# A Minibinder Against PaaD: Side Chains at a Mixed Interface

The target is the phenylacetic acid degradation protein PaaD from Pseudomonadota, a protein associated with the bacterial breakdown of phenylacetic acid. The sequence used here may be one domain of it. The binder is a minibinder of 63 residues.

Target sequence: MLSGDKASAALGMELQNVGAGTATLSMLVRRDMVNGHNIAHGGMVFSLADTAFACACNSHNVVNVAQSCHINFTRPALLGDVLTAKAVEVTRGRRSGVYDVRVENQDGKLVALFRGQCANLNENIVET

Starting binder sequence: SDLLKALEEKFADAPDTLKAFLFIAEQLRGQPPESKIEFTAGDKSATITFKEAVDLAKEVRAQ

Structure prediction before any mutation:
């Protein structure tokens, strides 16, 4: 689960939408995120995708933790880009779920594709 | 609050989902309080501010 996510706050992530098995977050690529060629470090893009994944997999009020993740970087994220990560549920079983996250820039160009598998801890996030 | 009751009525078919949405919004601190967040379940959606989501999350925990 997201746990008082100081990392997302430090990186300036903003939640735009959360639905059942879905989440959309945005992040501005700041000067402190880029290398000398004004390209964001891949870890910054990964962090955005991972946060969107965490929101989506926990959107059913059951505690889930990340089990494995894979990312492909398809385009550089540049200083000043506004990145949008959209997580969607691919499948959800009793013990695990699989989520795809697409990260796009402000021009709608694909920056990264992320797939994560979460593990269901069989606990409610908020008591029902 | 009147807002919480309206959201509970709108998402009556998915009460656990509404609670999860409010909790998730509350964890993503640093977002401007006036910024908007959309909650979606099936055909139904609602848009509230980040401040409202945080205040409602606290209200739900107090119940």
């Amino acid at each position: 689960m997201l746990s008082g996510d100081k990392a997302s706050a430090a990186l300036g992530m903003e939640l735009q939408n959360v639905g059942a098995g879905t989440a959309t977050l945005s992040m501005l690529v700041r000067r402190d995120m880029v290398n000398g060629h004004n390209i964001a470090h891949g870890g910054m893009v990964f962090s955005l995708a991972d946060t969107a994944f965490a929101c989506a997999c926990n959107s059913h009020n059951v505690v889930n933790v990340a089990q494995s993740c894979h990312i492909n970087f398809t385009r550089p994220a540049l200083l000043g880009d506004v990145l949008t990560a959209k997580a969607v549920e691919v499948t959800r079983g009793r013990r695990s779920g699989v989520y795809d996250v697409r990260v796009e820039n402000q021009d709608g160009k694909l920056v990264a594709l992320f797939r994560g598998q979460c593990a269901n801890l069989n606990e409610n996030i908020v008591e029902t | 609050s009147d807002l919480l009751k309206a959201l509970e009525e709108k998402f009556a078919d998915a009460p656990d989902t509404l609670k999860a949405f409010l909790f998730i919004a509350e964890q993503l601190r640093g977002q401007p309080p006036e910024s908007k967040i959309e909650f979606t379940a099936g055909d139904k959606s609602a848009t509230i501010t980040f401040k409202e989501a945080v205040d409602l999350a606290k209200e739900v925990r107090a119940q």

No laboratory measurement stands behind this account: the structures are modelled, and each effect is called from the interface score of a structure prediction model.

The starting design meets the target with three neighboring segments: its second helix, the loop that follows, and its first strand. From the helix, binder F21 packs against target V18, G19 and A20, F23 against I125 and V126 near the target's C-terminal end, and I24 against C55 and S59. The side chain of binder Q27 hydrogen-bonds to the backbone of target G4. In the loop, binder L28 packs on target L15, while Q31 rests on E14 and L15 and its side chain also hydrogen-bonds to the backbone of L15. In the strand, the backbones of binder E38 and T40 pair with the target around Q16, V18 and A20. The site is therefore mixed: greasy patches lie beside exposed backbone and polar side chains such as target N17.

Each candidate below is made from the template, meaning the best design so far. An edit joins the template only if the candidate scores better.

1. Candidate 1 carries F39L, in the binder's first strand. In the template, F39 packs on target V18. The edited design is superior by the score, and L39 enters the template. Its own contacts are lighter, amounting to a slight touch on target N17 and V18. Elsewhere, binder I24 now reaches target L15 and I37 reaches Q16, while F21 gives up G19 and A20. Leucine is smaller than phenylalanine and still nonpolar, so it may simply be easier to accommodate, but the contacts do not settle the matter.

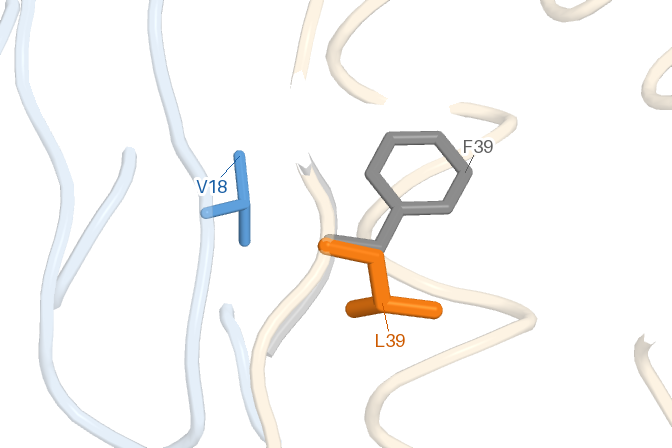
Close-up of F39L with target residue V18; the old side chain is gray, the new one orange and the target blue. Dashes in these pictures mark polar contacts in a single prediction; only those that persist from model to model count as bonds in the text.

2. Candidate 2 carries R29N, in the loop after the second helix. The template's R29 makes only slight contact with target A9 and M13. With N29, the design is expected to be a much weaker binder, and the template is unchanged. The model does not place N29 with confidence. Asparagine is shorter and lacks arginine's positive charge, yet the few contacts of R29 do not explain so large a loss.

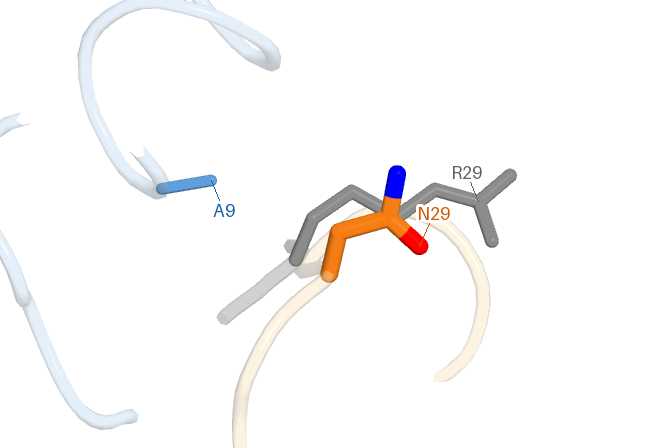
Close-up of R29N with target residue A9.

3. Candidate 3 carries E38D, in the first strand. Binder E38 pairs through its backbone with target Q16 and V18, and it meets N17 with both a backbone hydrogen bond and a side-chain one. This edit is predicted to be strongly deleterious, so E38 stays. The backbone bonds survive in D38, as does packing on N17, but the side-chain hydrogen bond to N17 is gone. Aspartate has the same charge on a shorter side chain, so lost reach is the likely reason.

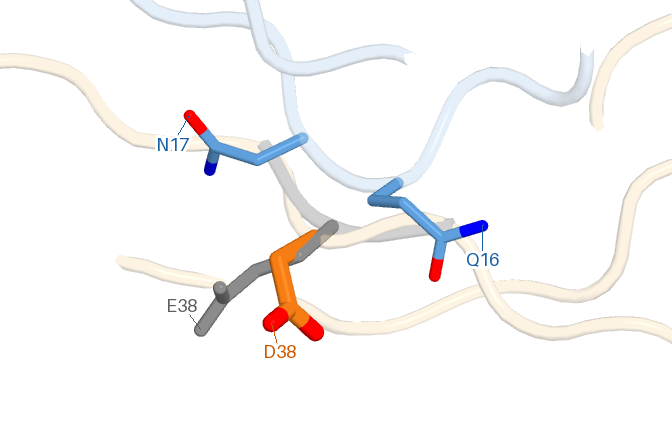
Close-up of E38D with target residues Q16 and N17.

4. Candidate 4 carries Q31A, in the loop just before the first strand. Binder Q31 packs on target E14 and L15, and its side chain hydrogen-bonds to the backbone of L15. By the score, the edited design is far inferior, and Q31 is kept. A31 holds no lasting contact with the target. Alanine is small and has no polar group in its side chain, so it probably can replace neither the packing nor the hydrogen bond.

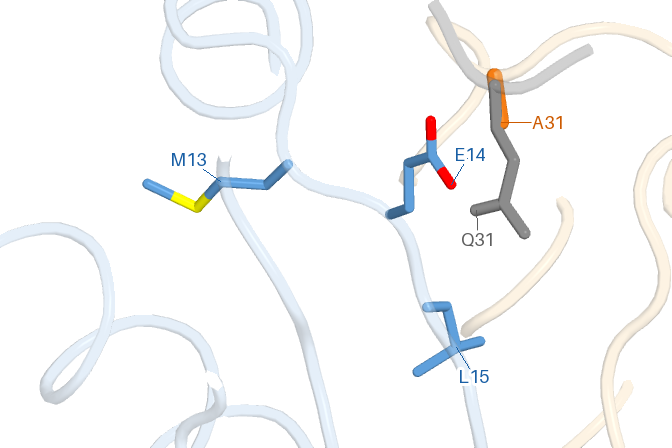
Close-up of Q31A with target residues M13, E14 and L15.

5. Candidate 5 carries Q31F at the same position, where the template's glutamine both packs on target E14 and L15 and bonds to the backbone of L15. The edit is predicted to impair binding severely, and the template stands. F31 in fact packs more widely, over target S8, A9, M13, E14 and L15, but the hydrogen bond is lost. Binder I24 and L28 also lose their packing on L15, though I24 gains L2. A nonpolar ring cannot stand in for glutamine's polar group, which may outweigh the added surface.

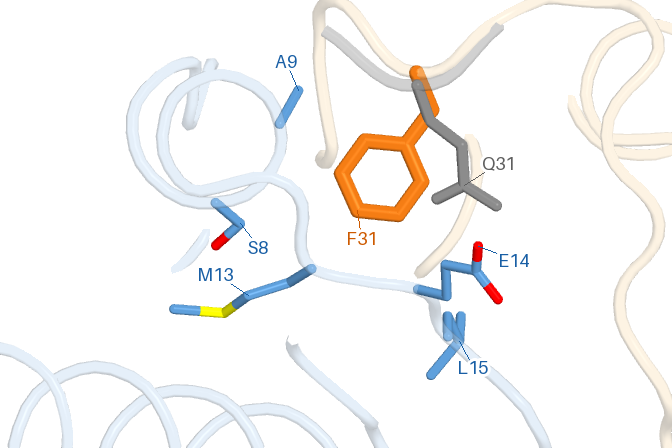
Close-up of Q31F with target residues S8, A9, M13, E14 and L15, the old binder laid onto the new pose.

6. Candidate 6 carries Q31E, again replacing the glutamine that packs on target E14 and L15 and bonds to the L15 backbone. This design is expected to be a far weaker binder, and Q31 remains. E31 only grazes target M13 and E14, and the bond to L15 is absent. Binder I37 also loses its packing on target Q16. Glutamate is close to glutamine in size but carries a negative charge, so size alone does not appear to meet the need here.

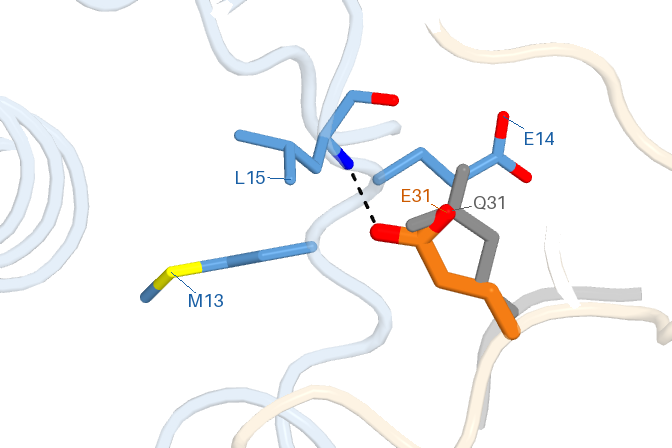
Close-up of Q31E with target residues M13, E14 and L15.

7. Candidate 7 carries L28A, at the start of the loop. Binder L28 packs on target L15. The edited design is far inferior by the score, which leaves L28 in the template. The model gives A28 no reliable placement. Alanine offers much less nonpolar surface than leucine, and weaker packing near L15 is the probable cause.

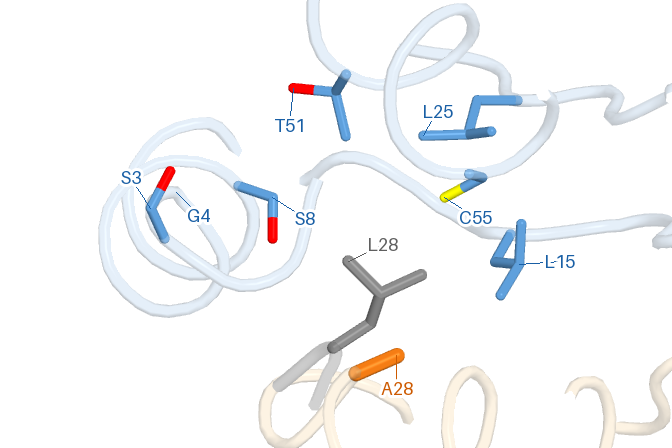
Close-up of L28A with target residues S3, G4, S8, L15, L25, T51 and C55.

8. Candidate 8 carries L28F, at that same loop position, where leucine packs on target L15. The edit is predicted to improve binding, and the template now holds both L39 and F28. F28 packs on target S8, M13, E14, L15, L25, T51 and C55, a far broader set than L28 meets. The larger aromatic side chain likely fills a mostly nonpolar pocket that leucine leaves partly unused.

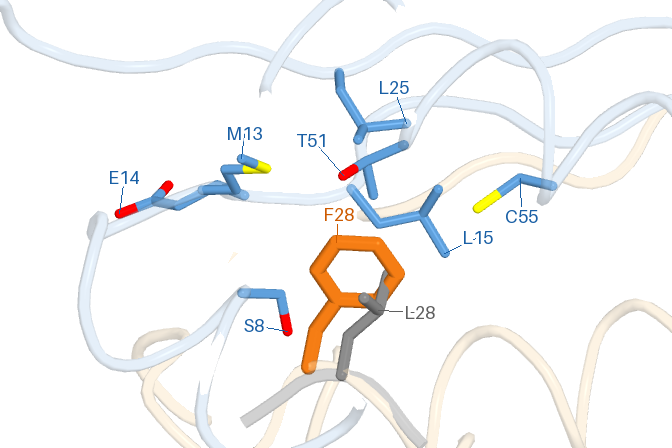
Close-up of L28F with target residues S8, M13, E14, L15, L25, T51 and C55.

9. Candidate 9 carries F28H, replacing the phenylalanine that now packs across target S8, M13, E14, L15, L25, T51 and C55. This is predicted to be a strongly deleterious edit, and F28 stays. H28 forms a hydrogen bond to target S8 but loses the broad packing, while binder F23 gains contact with V126. Histidine is aromatic but polar and smaller, and one hydrogen bond does not seem to repay the lost nonpolar contact.

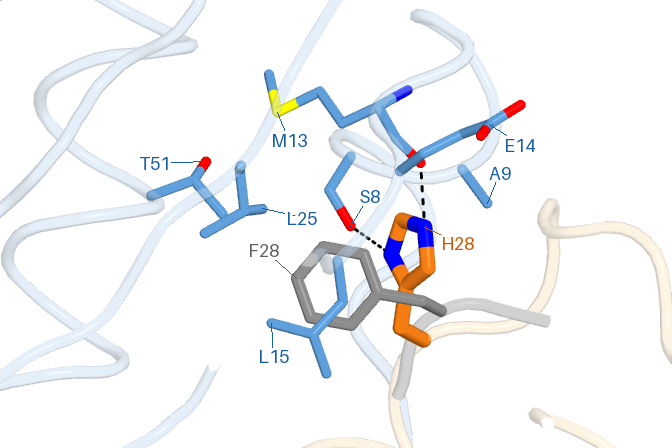
Close-up of F28H with target residues S8, A9, M13, E14, L15, L25 and T51.

10. Candidate 10 carries F28Y, a change to the same phenylalanine and its wide set of target contacts. The design is expected to bind much more weakly, so the template does not change. Y28 still packs on target S8, L25, T51 and C55 but no longer on M13, E14 or L15. Tyrosine keeps the ring and adds a polar hydroxyl, which probably suits these largely nonpolar surroundings poorly.

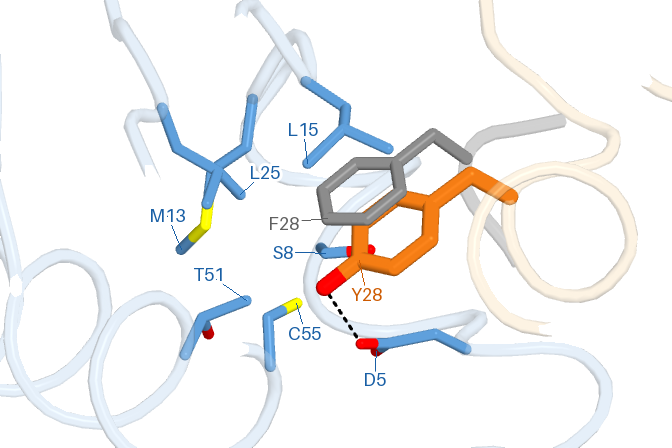
Close-up of F28Y with target residues D5, S8, M13, L15, L25, T51 and C55.

11. Candidate 11 carries A25G, in the second helix. Binder A25 makes only slight contact with target L15. The edited design is inferior by the score, and A25 is retained. G25 touches L15 just as lightly, so the contacts do not explain the loss.

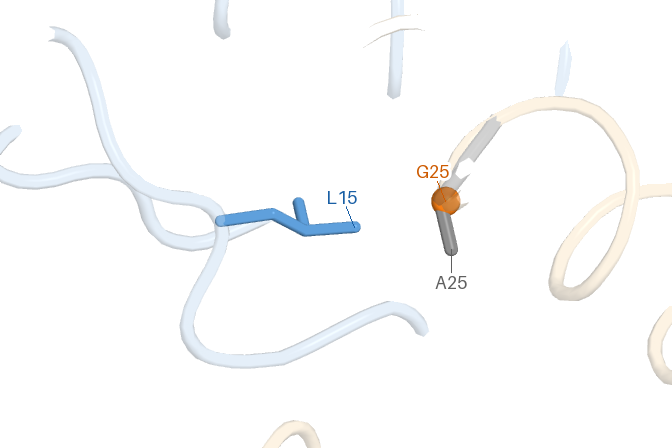
Close-up of A25G with target residue L15.

12. Candidate 12 carries T40S, in the first strand. Binder T40 pairs with target V18, backbone to backbone. The edit is predicted to be neutral, and T40 stays in the template. S40 keeps the pairing and adds a hydrogen bond to target N17. Both residues are small and carry a hydroxyl, which fits the absence of any clear change.

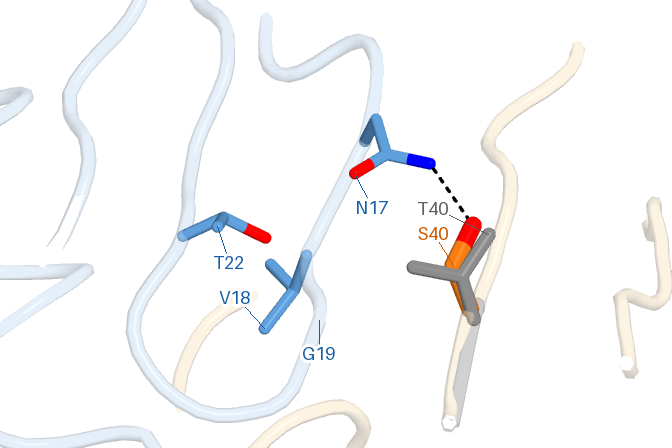
Close-up of T40S with target residues N17, V18, G19 and T22.

13. Candidate 13 carries A25Y, at the helix position where alanine lightly touches target L15. The edit is predicted to impair binding, and again A25 remains. Despite its size, Y25 touches L15 no more firmly. Binder Q27 gains packing on target M1, while T17 loses A20. The added bulk appears to buy no useful contact, though the contacts do not show why the score falls.

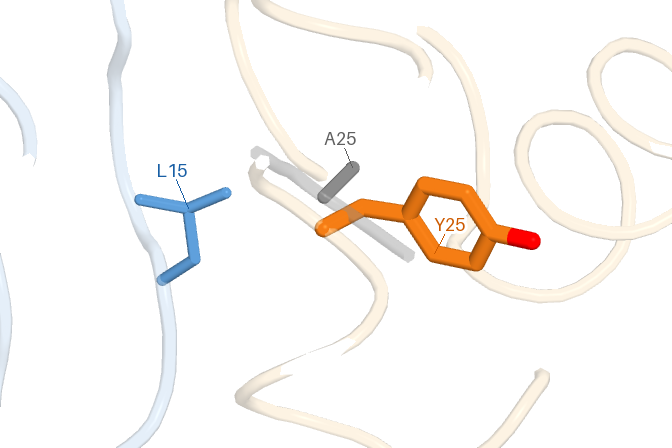
Close-up of A25Y with target residue L15.

14. Candidate 14 carries I37Q, in the first strand. Binder I37 packs on target L15 and Q16. By the score, this design is greatly inferior, and I37 is kept. Q37 still packs on L15 but not on Q16, and neighboring Q31 loses its packing on L15. Binder T40 gains a hydrogen bond to N17. A polar side chain is probably a poor partner for nonpolar L15.

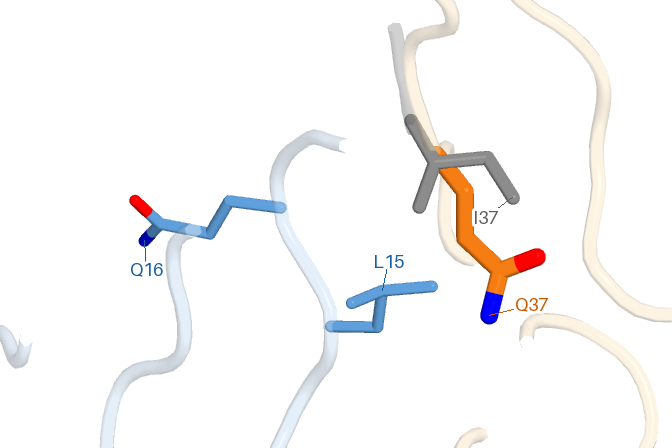
Close-up of I37Q with target residues L15 and Q16.

15. Candidate 15 carries Q31N, returning to the glutamine that packs on target E14 and L15 and bonds to the L15 backbone. It is expected to be a weaker binder, and Q31 stays. N31 keeps all of those contacts. Binder F23 even gains V126, and Q27 gains backbone pairing with D5. Asparagine has the same polar group on a shorter side chain, but the listed contacts do not account for the drop.

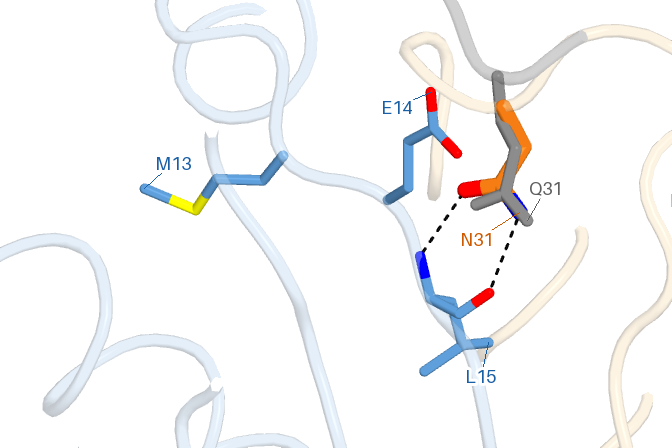
Close-up of Q31N with target residues M13, E14 and L15.

16. Candidate 16 carries I37V, at the strand position where isoleucine packs on target L15 and Q16. The edited design is expected to be a stronger binder, and the template becomes L39, F28 and V37 together. V37 keeps L15 and gives up Q16, while binder D16 gains a hydrogen bond to target N61. Valine is slightly smaller and equally nonpolar, so it still suits L15. Whether the distant D16 contact contributes to the gain is unclear.

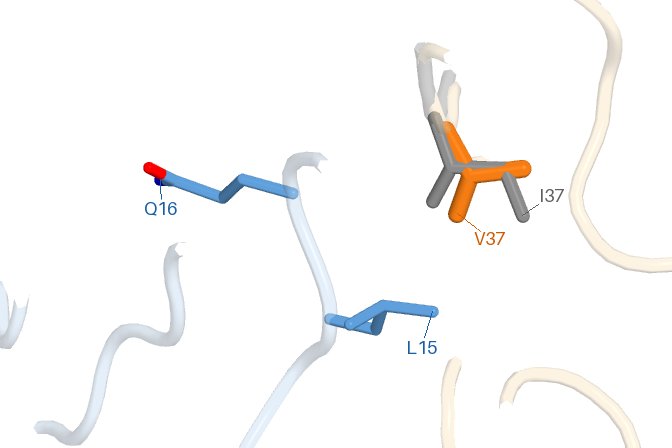
Close-up of I37V with target residues L15 and Q16.

17. Candidate 17 carries A25G, now in the newer template, where A25 again only brushes target L15. Here the edit is predicted to be highly deleterious, and A25 stays. G25 makes no lasting contact with the target. Also missing are the hydrogen bond from binder D16 to N61, the packing of F23 on L2, and the bond from Q27 to the backbone of G4. Removing one small side chain does not directly explain such distant losses.

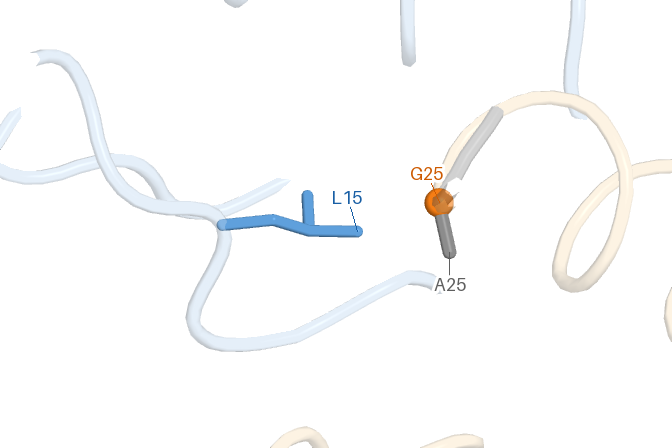
Close-up of A25G in the later template with target residue L15.

18. Candidate 18 carries Q31R, replacing the same glutamine and its contacts with target E14 and L15. The result is far inferior by the score, and the template holds. R31 hydrogen-bonds to the backbone of target M13 and packs on E14, but it loses L15 entirely. Binder D16 loses its bond to N61, F28 its packing on T51, and P32 its packing on E14. Arginine is larger and positively charged, and its opposite charge to E14 does not appear to make up for the losses.

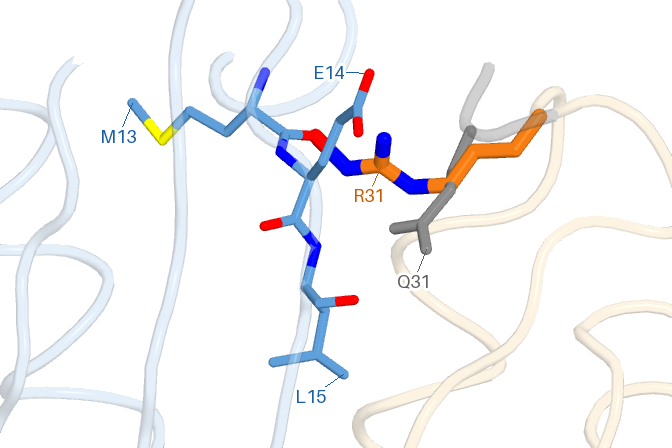
Close-up of Q31R with target residues M13, E14 and L15.

19. Candidate 19 carries Q31Y, at the glutamine that packs on target E14 and L15 and bonds to the L15 backbone. The edit is predicted to impair binding severely, and Q31 remains. Y31 settles into no stable contact with the target. Binder D16 loses N61, K19 loses V126 and I24 loses L15. A bulky aromatic side chain, even one with a hydroxyl, seems a poor substitute for glutamine here.

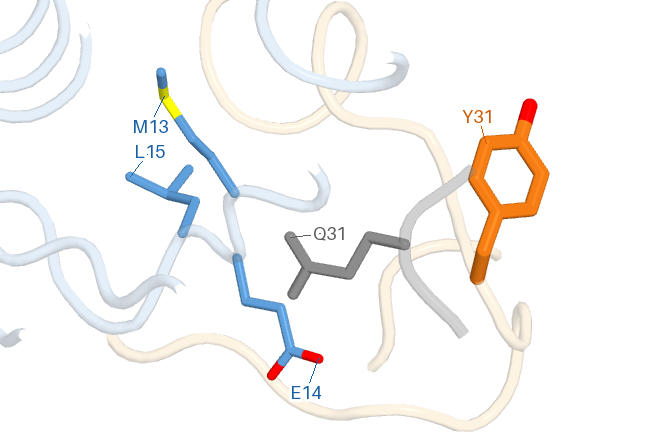
Close-up of Q31Y with target residues M13, E14 and L15.

The best design overall is the template formed at candidate 16, which differs from the start by F39L, L28F and I37V. It is far superior to the starting design by the score, and its interface is modelled with confidence.

Final binder sequence: SDLLKALEEKFADAPDTLKAFLFIAEQFRGQPPESKVELTAGDKSATITFKEAVDLAKEVRAQ

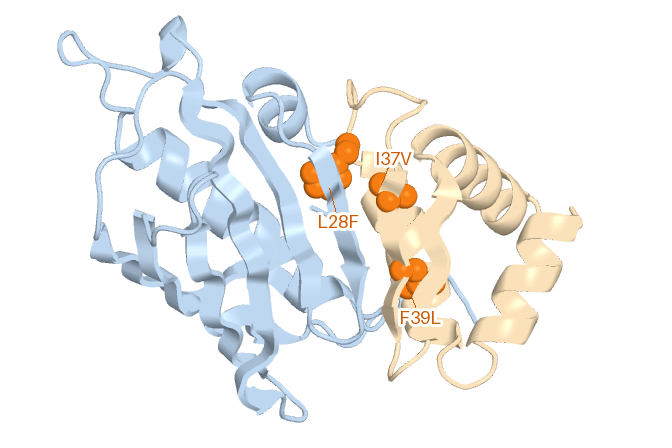
The whole final complex, with the target in pale blue, the binder in pale orange and the side chains that differ from the start as orange spheres.

What does this target want from a binder? The predictions favor a large, purely nonpolar aromatic at binder position 28, facing target M13, L15, L25, T51 and C55. Phenylalanine outscores leucine, alanine falls far below leucine, and histidine and tyrosine fall far below phenylalanine. Polar groups are best avoided there.

Position 31 favors glutamine, which combines packing on target E14 and L15 with a side-chain hydrogen bond to the L15 backbone. Alanine, phenylalanine, glutamate, arginine and tyrosine all lose that bond and score far worse. Asparagine keeps it and loses less, so the bond seems necessary but not sufficient.

In the strand, position 37 favors a compact nonpolar side chain against target L15, with valine ahead of isoleucine and glutamine far behind. Position 38 favors glutamate, long enough to reach target N17. Position 39 favors leucine over phenylalanine, for reasons the contacts leave open, and position 40 accepts threonine or serine alike while its backbone pairs with target V18.

In the helix, position 25 favors alanine: both glycine and tyrosine score worse, without a clear cause in the contacts. Arginine is likewise favored over asparagine at position 29, also unexplained. Binder F21, F23, I24 and Q27 contribute much of the remaining modelled contact, but no edit tests them, so their importance is inferred from the structure alone.